The starting design is a 91-residue minibinder against a TIR domain-containing protein. Its fifth helix lies along a largely hydrophobic helical face of the target, flanked by its second and fourth helices and a loop. Every verdict on binding is a prediction: structures and outcomes alike are computed, not measured.

Target: MRSGTRAPSPKVFQLSQEPVDESLVSVMMPFDAGFNEIYNALETSIRSIGKRCERADNIWNHDAIIQDVVSLISTSSVVICDLSGKNANVFYETGIAHTVGRDVILITQSPDDVPFDLRHLRFIHYLNNAEGRGRLVQEVQSRLRTLDRAR

Starting design: GEREEEERRAREVLDEEMPLAAEIIRSFFSDEEIAEMSLAAEDEDEMAELAYRRYEEKAREEGFPPEKGLGLAFLMAFLFELLREKEAAER

Co-folded model of the target and the binder:
């Protein structure tokens, strides 16, 4: 008799058969224009350490194609999720990324946008100004290097 | 009743708007549990907390993988938003 063998095995965890691209970092964030400077800072920083950076542009609007976003998450080695404003689509993307086992880096302009105070949840709080974006990208690079060493 | 209507609403949202995430959610929660949590929650933060706590209990009692709870909580917050949008559209 095998105790504990009844753990669920959801089929959706096999949404993509493509291998993870170890150099791909994707960014899930609101599509509001106020996030463009944040994405540009992240992209520049990520590319400076030899990685690819993709944004789910146009995927997050009300006509977004869910499959394209899931495919991007599935092939990403790291997914950066911006919880600012409690955007529902970003919550979905965060939940998918985490449950399929990708490394997730959480960022936010306001800690109040993180759903309830999870004791083990690590996130980067940033201000959307030049200094705050600079500190954000330094923290993200540090987290990416840590994740690379753990692999 | 109210519980039965919410359960119907949850099934429809999961089947029609979240089919990729529906299998994840249903691996850990029944439709009845989903309806119970969504009717008890006042907002998406509370829905996420209820789901996280319920999952922690299941991990202890049923041997579910403990690391899935955080991601599931985010999915349940998203589901809550869709449930309230669908409810509003039905009125």
């Amino acid at each position: 008799m095998r105790s504990g063998t009844r753990a669920p095995s959801p089929k959706v965890f096999q949404l993509s058969q493509e291998p993870v691209d170890e150099s791909l970092v994707s960014v899930m964030m609101p599509f509001d224009a106020g996030f463009n400077e944040i994405y540009n800072a992240l992209e520049t920083s990520i590319r400076s350490i030899g990685k690819r950076c993709e944004r789910a542009d146009n995927i997050w609007n009300h006509d977004a194609i869910i499959q394209d976003v899931v495919s991007l998450i599935s092939t990403s080695s790291v997914v950066i999720c911006d919880l600012s404003g409690k955007n529902a689509n970003v919550f979905y993307e965060t939940g998918i990324a985490h449950t399929v086992g990708r490394d997730v880096i959480l960022i936010t302009q306001s800690p109040d946008d993180v759903p309830f105070d999870l004791r083990h949840l690590r996130f980067i709080h940033y201000l959307n100004n030049a200094e705050g974006r600079g500190r954000l990208v330094q923290e993200v690079q540090s987290r990416l290097r840590t994740l690379d060493r753990a692999r | 009743g109210e519980r039965e209507e919410e359960e119907r609403r949850a099934r429809e949202v999961l089947d029609e708007e979240m089919p990729l995430a529906a299998e994840i959610i249903r691996s850990f929660f029944s439709d009845e549990e989903i309806a119970e949590m969504s009717l008890a929650a006042e907002d998406e933060d509370e829905m996420a907390e209820l789901a996280y706590r319920r999952y922690e209990e299941k991990a202890r009692e049923e041997g579910f993988p403990p690391e899935k709870g955080l991601g599931l909580a985010f999915l349940m917050a998203f589901l809550f938003e869709l449930l309230r949008e669908k409810e509003a559209a039905e009125r």

Each round mutates the reference, the best design so far. Residues are the binder's unless marked as the target's.

Round 1. Leu75 rests against target Tyr92, Gly95 and Ile96. Would phenylalanine in place of Leu75 mature affinity?

Prediction: No, computed affinity erodes sharply. No reliable pose emerges, perhaps because the rigid ring cannot fit where leucine nestles against the target helix.

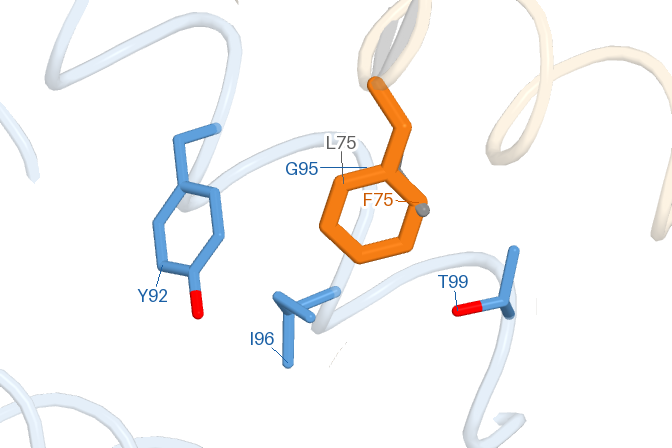
Phenylalanine in place of Leu75, overlaid on the reference pose by target Tyr92, Gly95 and Ile96 (old side chain gray, new orange, target blue). These views use one predicted model apiece and draw its polar contacts as dashes; the text goes by what most predictions agree on, which may be fewer bonds.

Round 2. Arg84, in helix 5, has no lasting target contact. On a budget that covers only improved binding, does lysine in place of Arg84 qualify?

Prediction: It doesn't; expected binding is about flat. Lysine also finds no partner and keeps the positive charge, which probably explains the indifference.

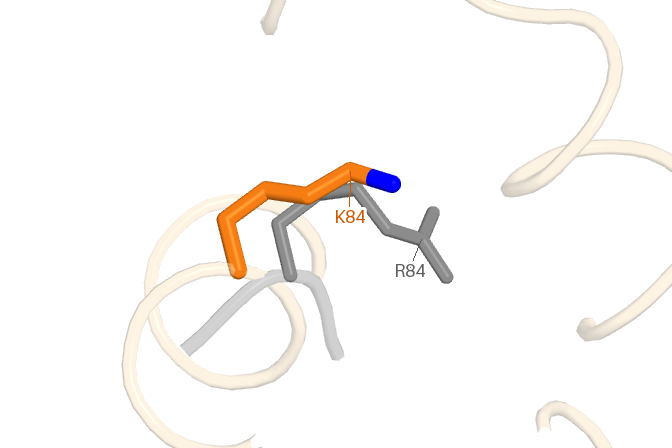
Lysine in place of Arg84, with no target residue near enough to draw.

Round 3. Lys68, in helix 5, hydrogen-bonds to the backbone of target Thr99. Does tyrosine in place of Lys68 sacrifice binding strength?

Prediction: Yes, modelled strength falls. Tyrosine meets target Phe13, but the lysine's hydrogen bond disappears, as does one from Gly71's backbone to target His98. The aromatic contact seems poor compensation.

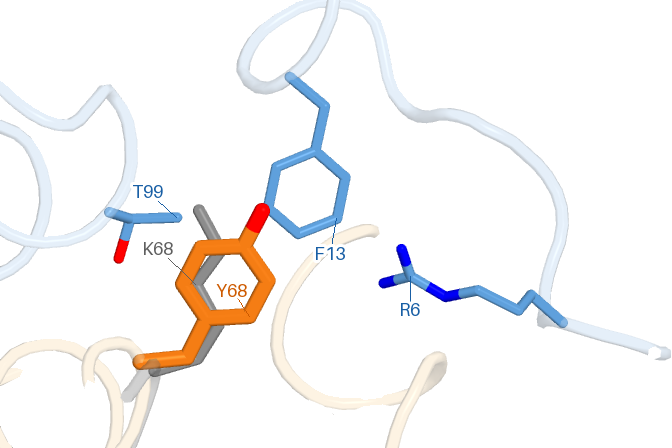
Tyrosine in place of Lys68, with target Arg6, Phe13 and Thr99.

Round 4. Tyr52, in helix 4, leans on target Phe116. Is leucine in place of Tyr52 an affinity-maturing mutation?

Prediction: No, it erodes predicted affinity. Leucine only grazes target Asp117 and Leu118, and Ala48 also loses target Phe116. The smaller side chain probably lacks the ring's reach.

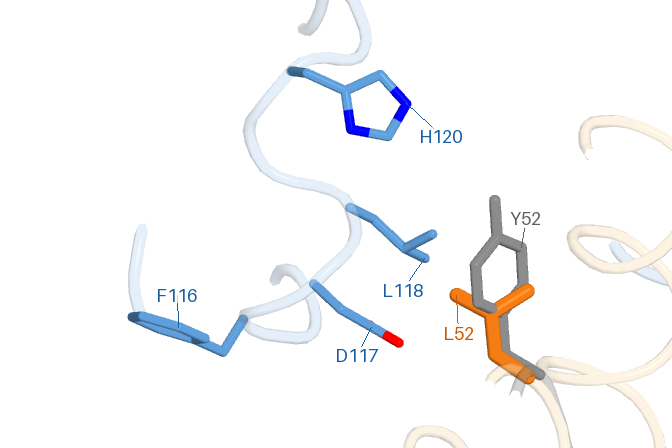
Leucine in place of Tyr52, with target Phe116, Asp117 and Leu118.

Round 5. Glu23, in helix 2, touches target Pro10 and Val12. If only stronger binders merit funding, does tryptophan in place of Glu23 qualify?

Prediction: It doesn't; computed binding drops steeply. Without a dependable pose the cause is unclear, though this edge of the site may not accommodate a bulky ring.

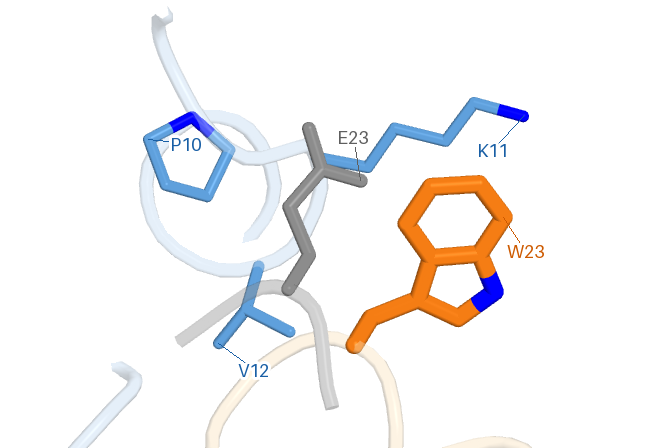
Tryptophan in place of Glu23, with target Pro10, Lys11 and Val12.

Round 6. Loop residue Ala21 contacts target Tyr92, while Arg53, in helix 4, sits near the similarly charged target Arg119. Do valine in place of Ala21 and glutamine in place of Arg53 sacrifice strength?

Prediction: Yes, much predicted strength is lost. Valine keeps target Tyr92, while glutamine has no stable partner. Loop residue Leu20 trades target Leu15 for target Ile66 and Gln67, and Gly71's hydrogen bond breaks. That rearrangement may outweigh any relief of repulsion, but neither mutation can be blamed alone.

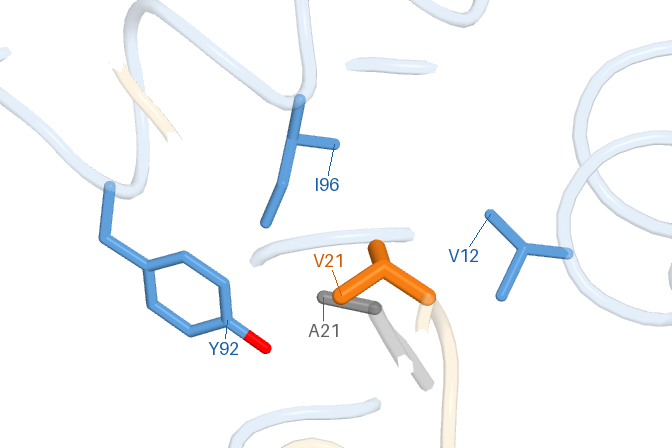
Valine in place of Ala21, with target Val12, Tyr92 and Ile96.

Round 7. Leu75 covers target Tyr92, Gly95 and Ile96. Would glutamine in place of Leu75 count as affinity maturation?

Prediction: No, modelled affinity falls heavily, and the pose is uncertain. Burying a polar amide here is probably costly. Together with phenylalanine, this suggests the site needs both leucine's shape and its hydrophobicity.

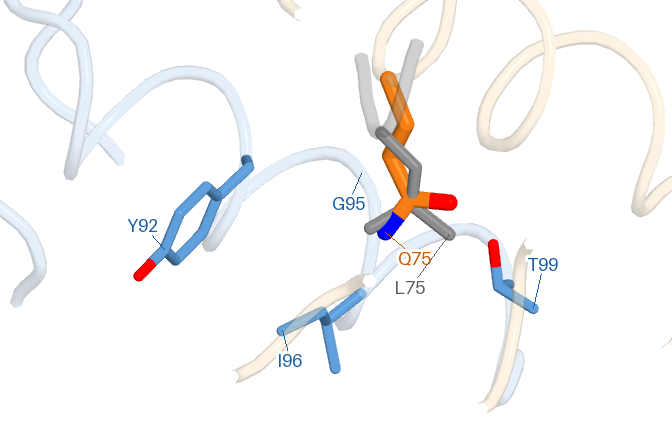
Glutamine in place of Leu75, with target Tyr92, Gly95 and Ile96.

Round 8. In helix 5, Gly71's backbone bonds to target His98, and Phe74 sits among target Leu83, Phe91, Thr94 and Pro115. With money only for gains, do methionine in place of Gly71 and alanine in place of Phe74 qualify?

Prediction: They don't; expected binding plunges, with no convincing pose. Methionine may crowd a close approach and alanine may empty a hydrophobic pocket, but their effects cannot be separated.

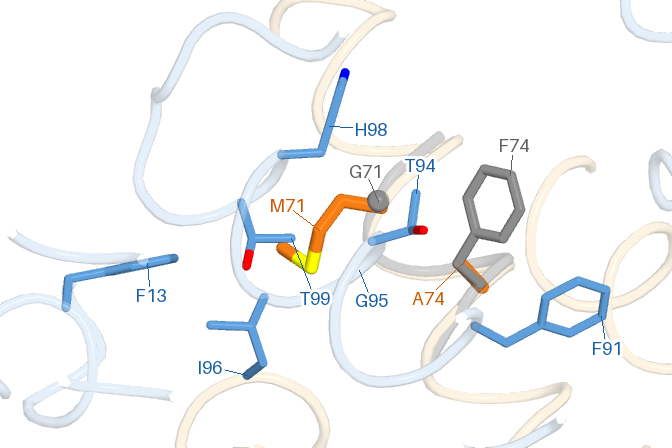
Methionine in place of Gly71 and alanine in place of Phe74, overlaid on the reference pose by target Phe91, Thr94 and His98.

Round 9. Glu44, in helix 4, just brushes target Lys86 and Phe91. Does isoleucine in place of Glu44 sacrifice strength?

Prediction: No, predicted strength improves, and this becomes the reference. Isoleucine settles against both residues. Its branched hydrocarbon probably suits the aromatic ring and the lysine's nonpolar stem better than a carboxylate does.

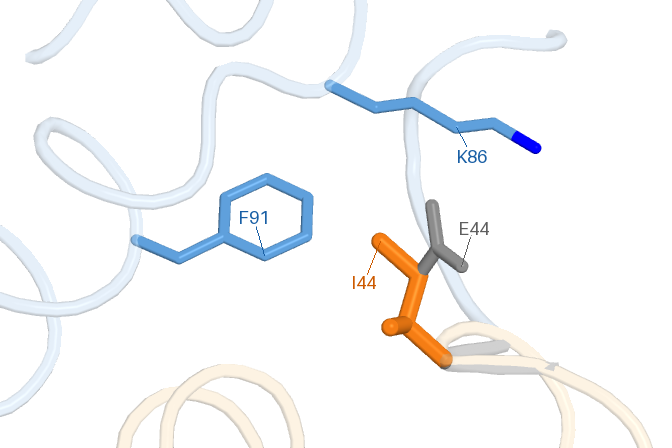
Isoleucine in place of Glu44, with target Lys86 and Phe91.

Round 10. In helix 5, Leu70 contacts target His98, Phe116 and Leu121, while Leu72 skims target Thr99. Would isoleucine in place of both Leu70 and Leu72 mature affinity?

Prediction: Yes, computed affinity matures, and both join Ile44 in the reference. The pose shifts: Ile70 keeps target His98 and Leu121, Ile72 closes onto target Thr99, and Phe74 leaves target Pro115. Branching nearer the backbone may fit more snugly, though the credit belongs to the pair.

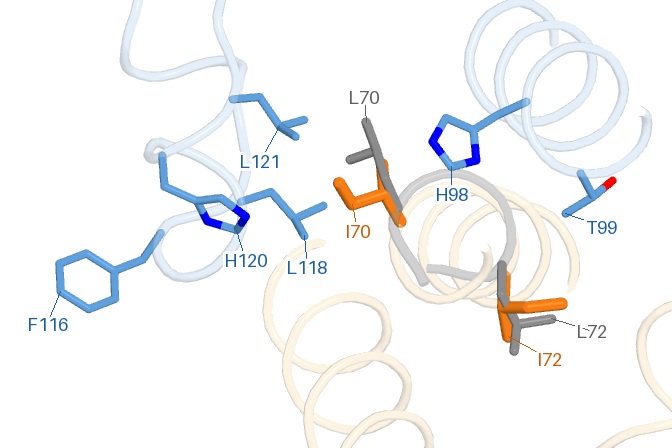
Isoleucine in place of Leu70 and Leu72, with target His98, Thr99 and Leu121.

Round 11. Leu20 lies against target Leu15 and Val70. Does isoleucine in place of Leu20 earn a share of a budget reserved for improvements?

Prediction: It doesn't; modelled binding is roughly level, so leucine stays. In a shifted pose, isoleucine retains only target Val70, suggesting the other contact is dispensable.

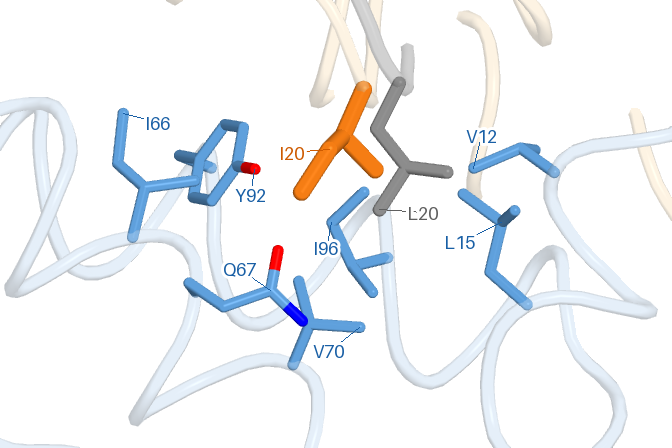
Isoleucine in place of Leu20, with target Leu15 and Val70.

Round 12. Ala21 now only grazes target Tyr92 and Ile96, and Ala22, in helix 2, has no regular partner. Do leucine in place of Ala21 and asparagine in place of Ala22 cost strength?

Prediction: No, expected strength is essentially preserved, and the reference stands. As the binder shifts, Leu21 and Met18 engage target Tyr92, but Ile72 leaves target Thr99. Gains and losses may cancel.

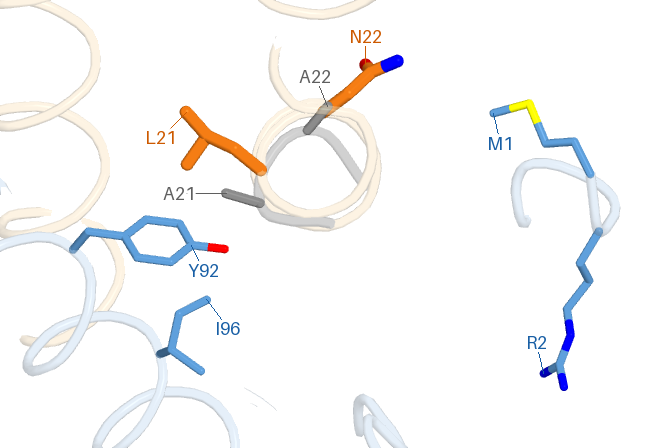
Leucine in place of Ala21 and asparagine in place of Ala22, with target Tyr92 and Ile96.

Round 13. In helix 2, Ile25 makes no sustained target contact, and Ser27 touches target Phe13. Would aspartate in place of Ile25 and methionine in place of Ser27 mature affinity?

Prediction: No, predicted affinity erodes severely. Methionine reaches target Pro8 and Phe13, while aspartate stays unengaged. The pose moves, costing Gly71 its hydrogen bond and Ile72 its contact. Aspartate might disturb the binder's own packing, but either mutation could be responsible.

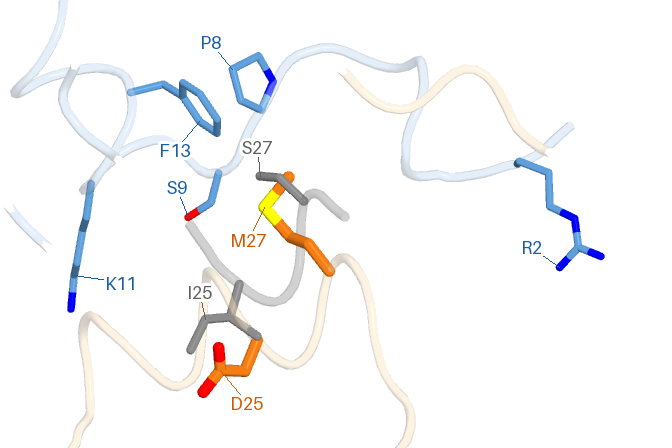
Aspartate in place of Ile25 and methionine in place of Ser27, with target Pro8 and Phe13.

Round 14. Phe78, in helix 5, presses on target Ala88 and Tyr92. If only gains are worth paying for, does leucine in place of Phe78 qualify?

Prediction: It doesn't; computed binding goes far down. Leucine keeps both partners, but the pose changes, breaking a salt bridge that Arg53 makes with target Asp117 in the reference. The broad ring may help set the binder's orientation.

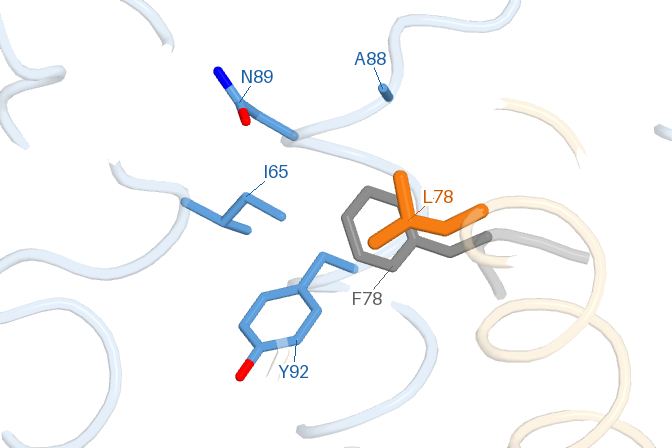
Leucine in place of Phe78, with target Ala88 and Tyr92.

Round 15. Phe74 now nestles among target Leu83, Phe91, Thr94 and Leu118. Does tryptophan in place of Phe74 sacrifice strength?

Prediction: Yes, the modelled loss is large. Tryptophan leaves target Leu118 and adds target Gly95, Pro115 and His98, hydrogen-bonding to the last. However, the binder shifts, losing Gly71's hydrogen bond and Ile72's contact. The larger ring probably displaces helix 5.

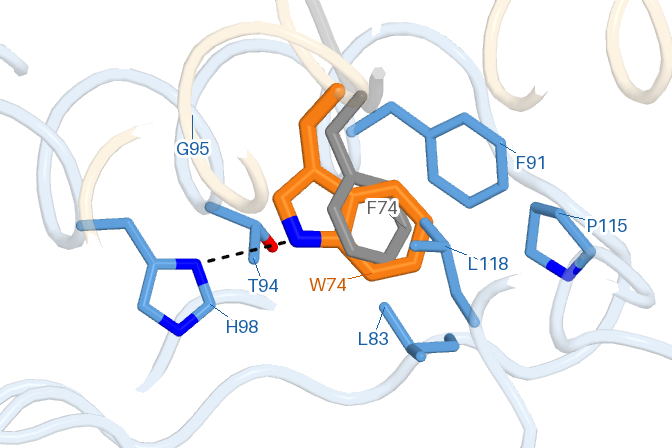
Tryptophan in place of Phe74, with target Leu83, Phe91, Thr94 and His98.

Round 16. Glu23 now forms a salt bridge with target Lys11, and Ile70 contacts target His98 and Leu121. Would arginine in place of Glu23 and leucine in place of Ile70 mature affinity?

Prediction: No, expected affinity erodes. In an altered pose, arginine merely brushes target Gln14, while leucine adds target Leu118. Losing the salt bridge is a plausible cause, though the return to leucine may also contribute.

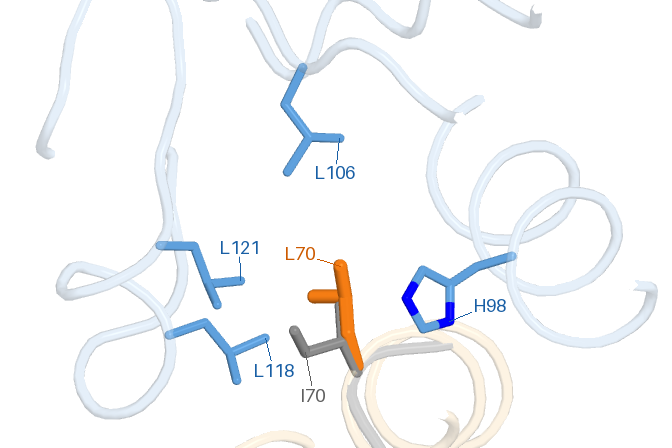
Leucine in place of Ile70, with the reference overlaid on the new pose by target His98, Leu118 and Leu121.

The best design overall carries isoleucine in place of Glu44, Leu70 and Leu72. It is predicted to bind far better than the start, with a confidently modelled interface.

Final design: GEREEEERRAREVLDEEMPLAAEIIRSFFSDEEIAEMSLAAEDIDEMAELAYRRYEEKAREEGFPPEKGIGIAFLMAFLFELLREKEAAER

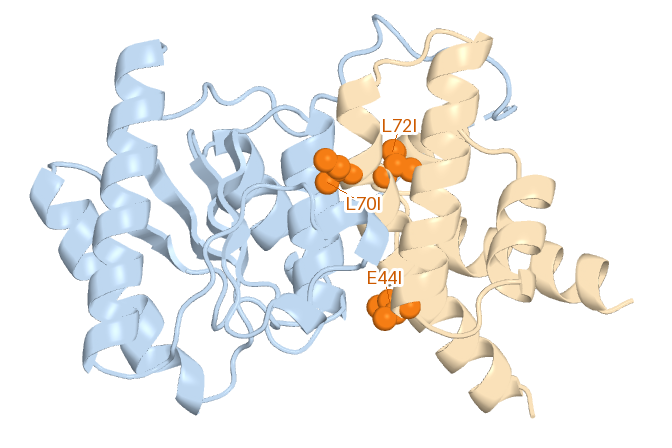
The final complex, with the target pale blue, the binder pale orange and the mutated side chains as orange spheres.

The predictions favor a closely fitted hydrophobic helix 5: phenylalanine at binder position 74 against target Phe91, and leucine at 75 and phenylalanine at 78 against target Tyr92. They also favor isoleucine at 44 beside target Phe91, and the isoleucine pair at 70 and 72 by target His98 and Thr99.

Around that core, they favor keeping aromatic Tyr52, acidic Glu23 near target Lys11, and the hydrogen bonds from Lys68 and Gly71's backbone. They disfavor extra bulk at 74 or 75, a polar side chain at 75, leucine replacing the rings at 52 or 78, and new contacts gained at the expense of Gly71's bond to target His98.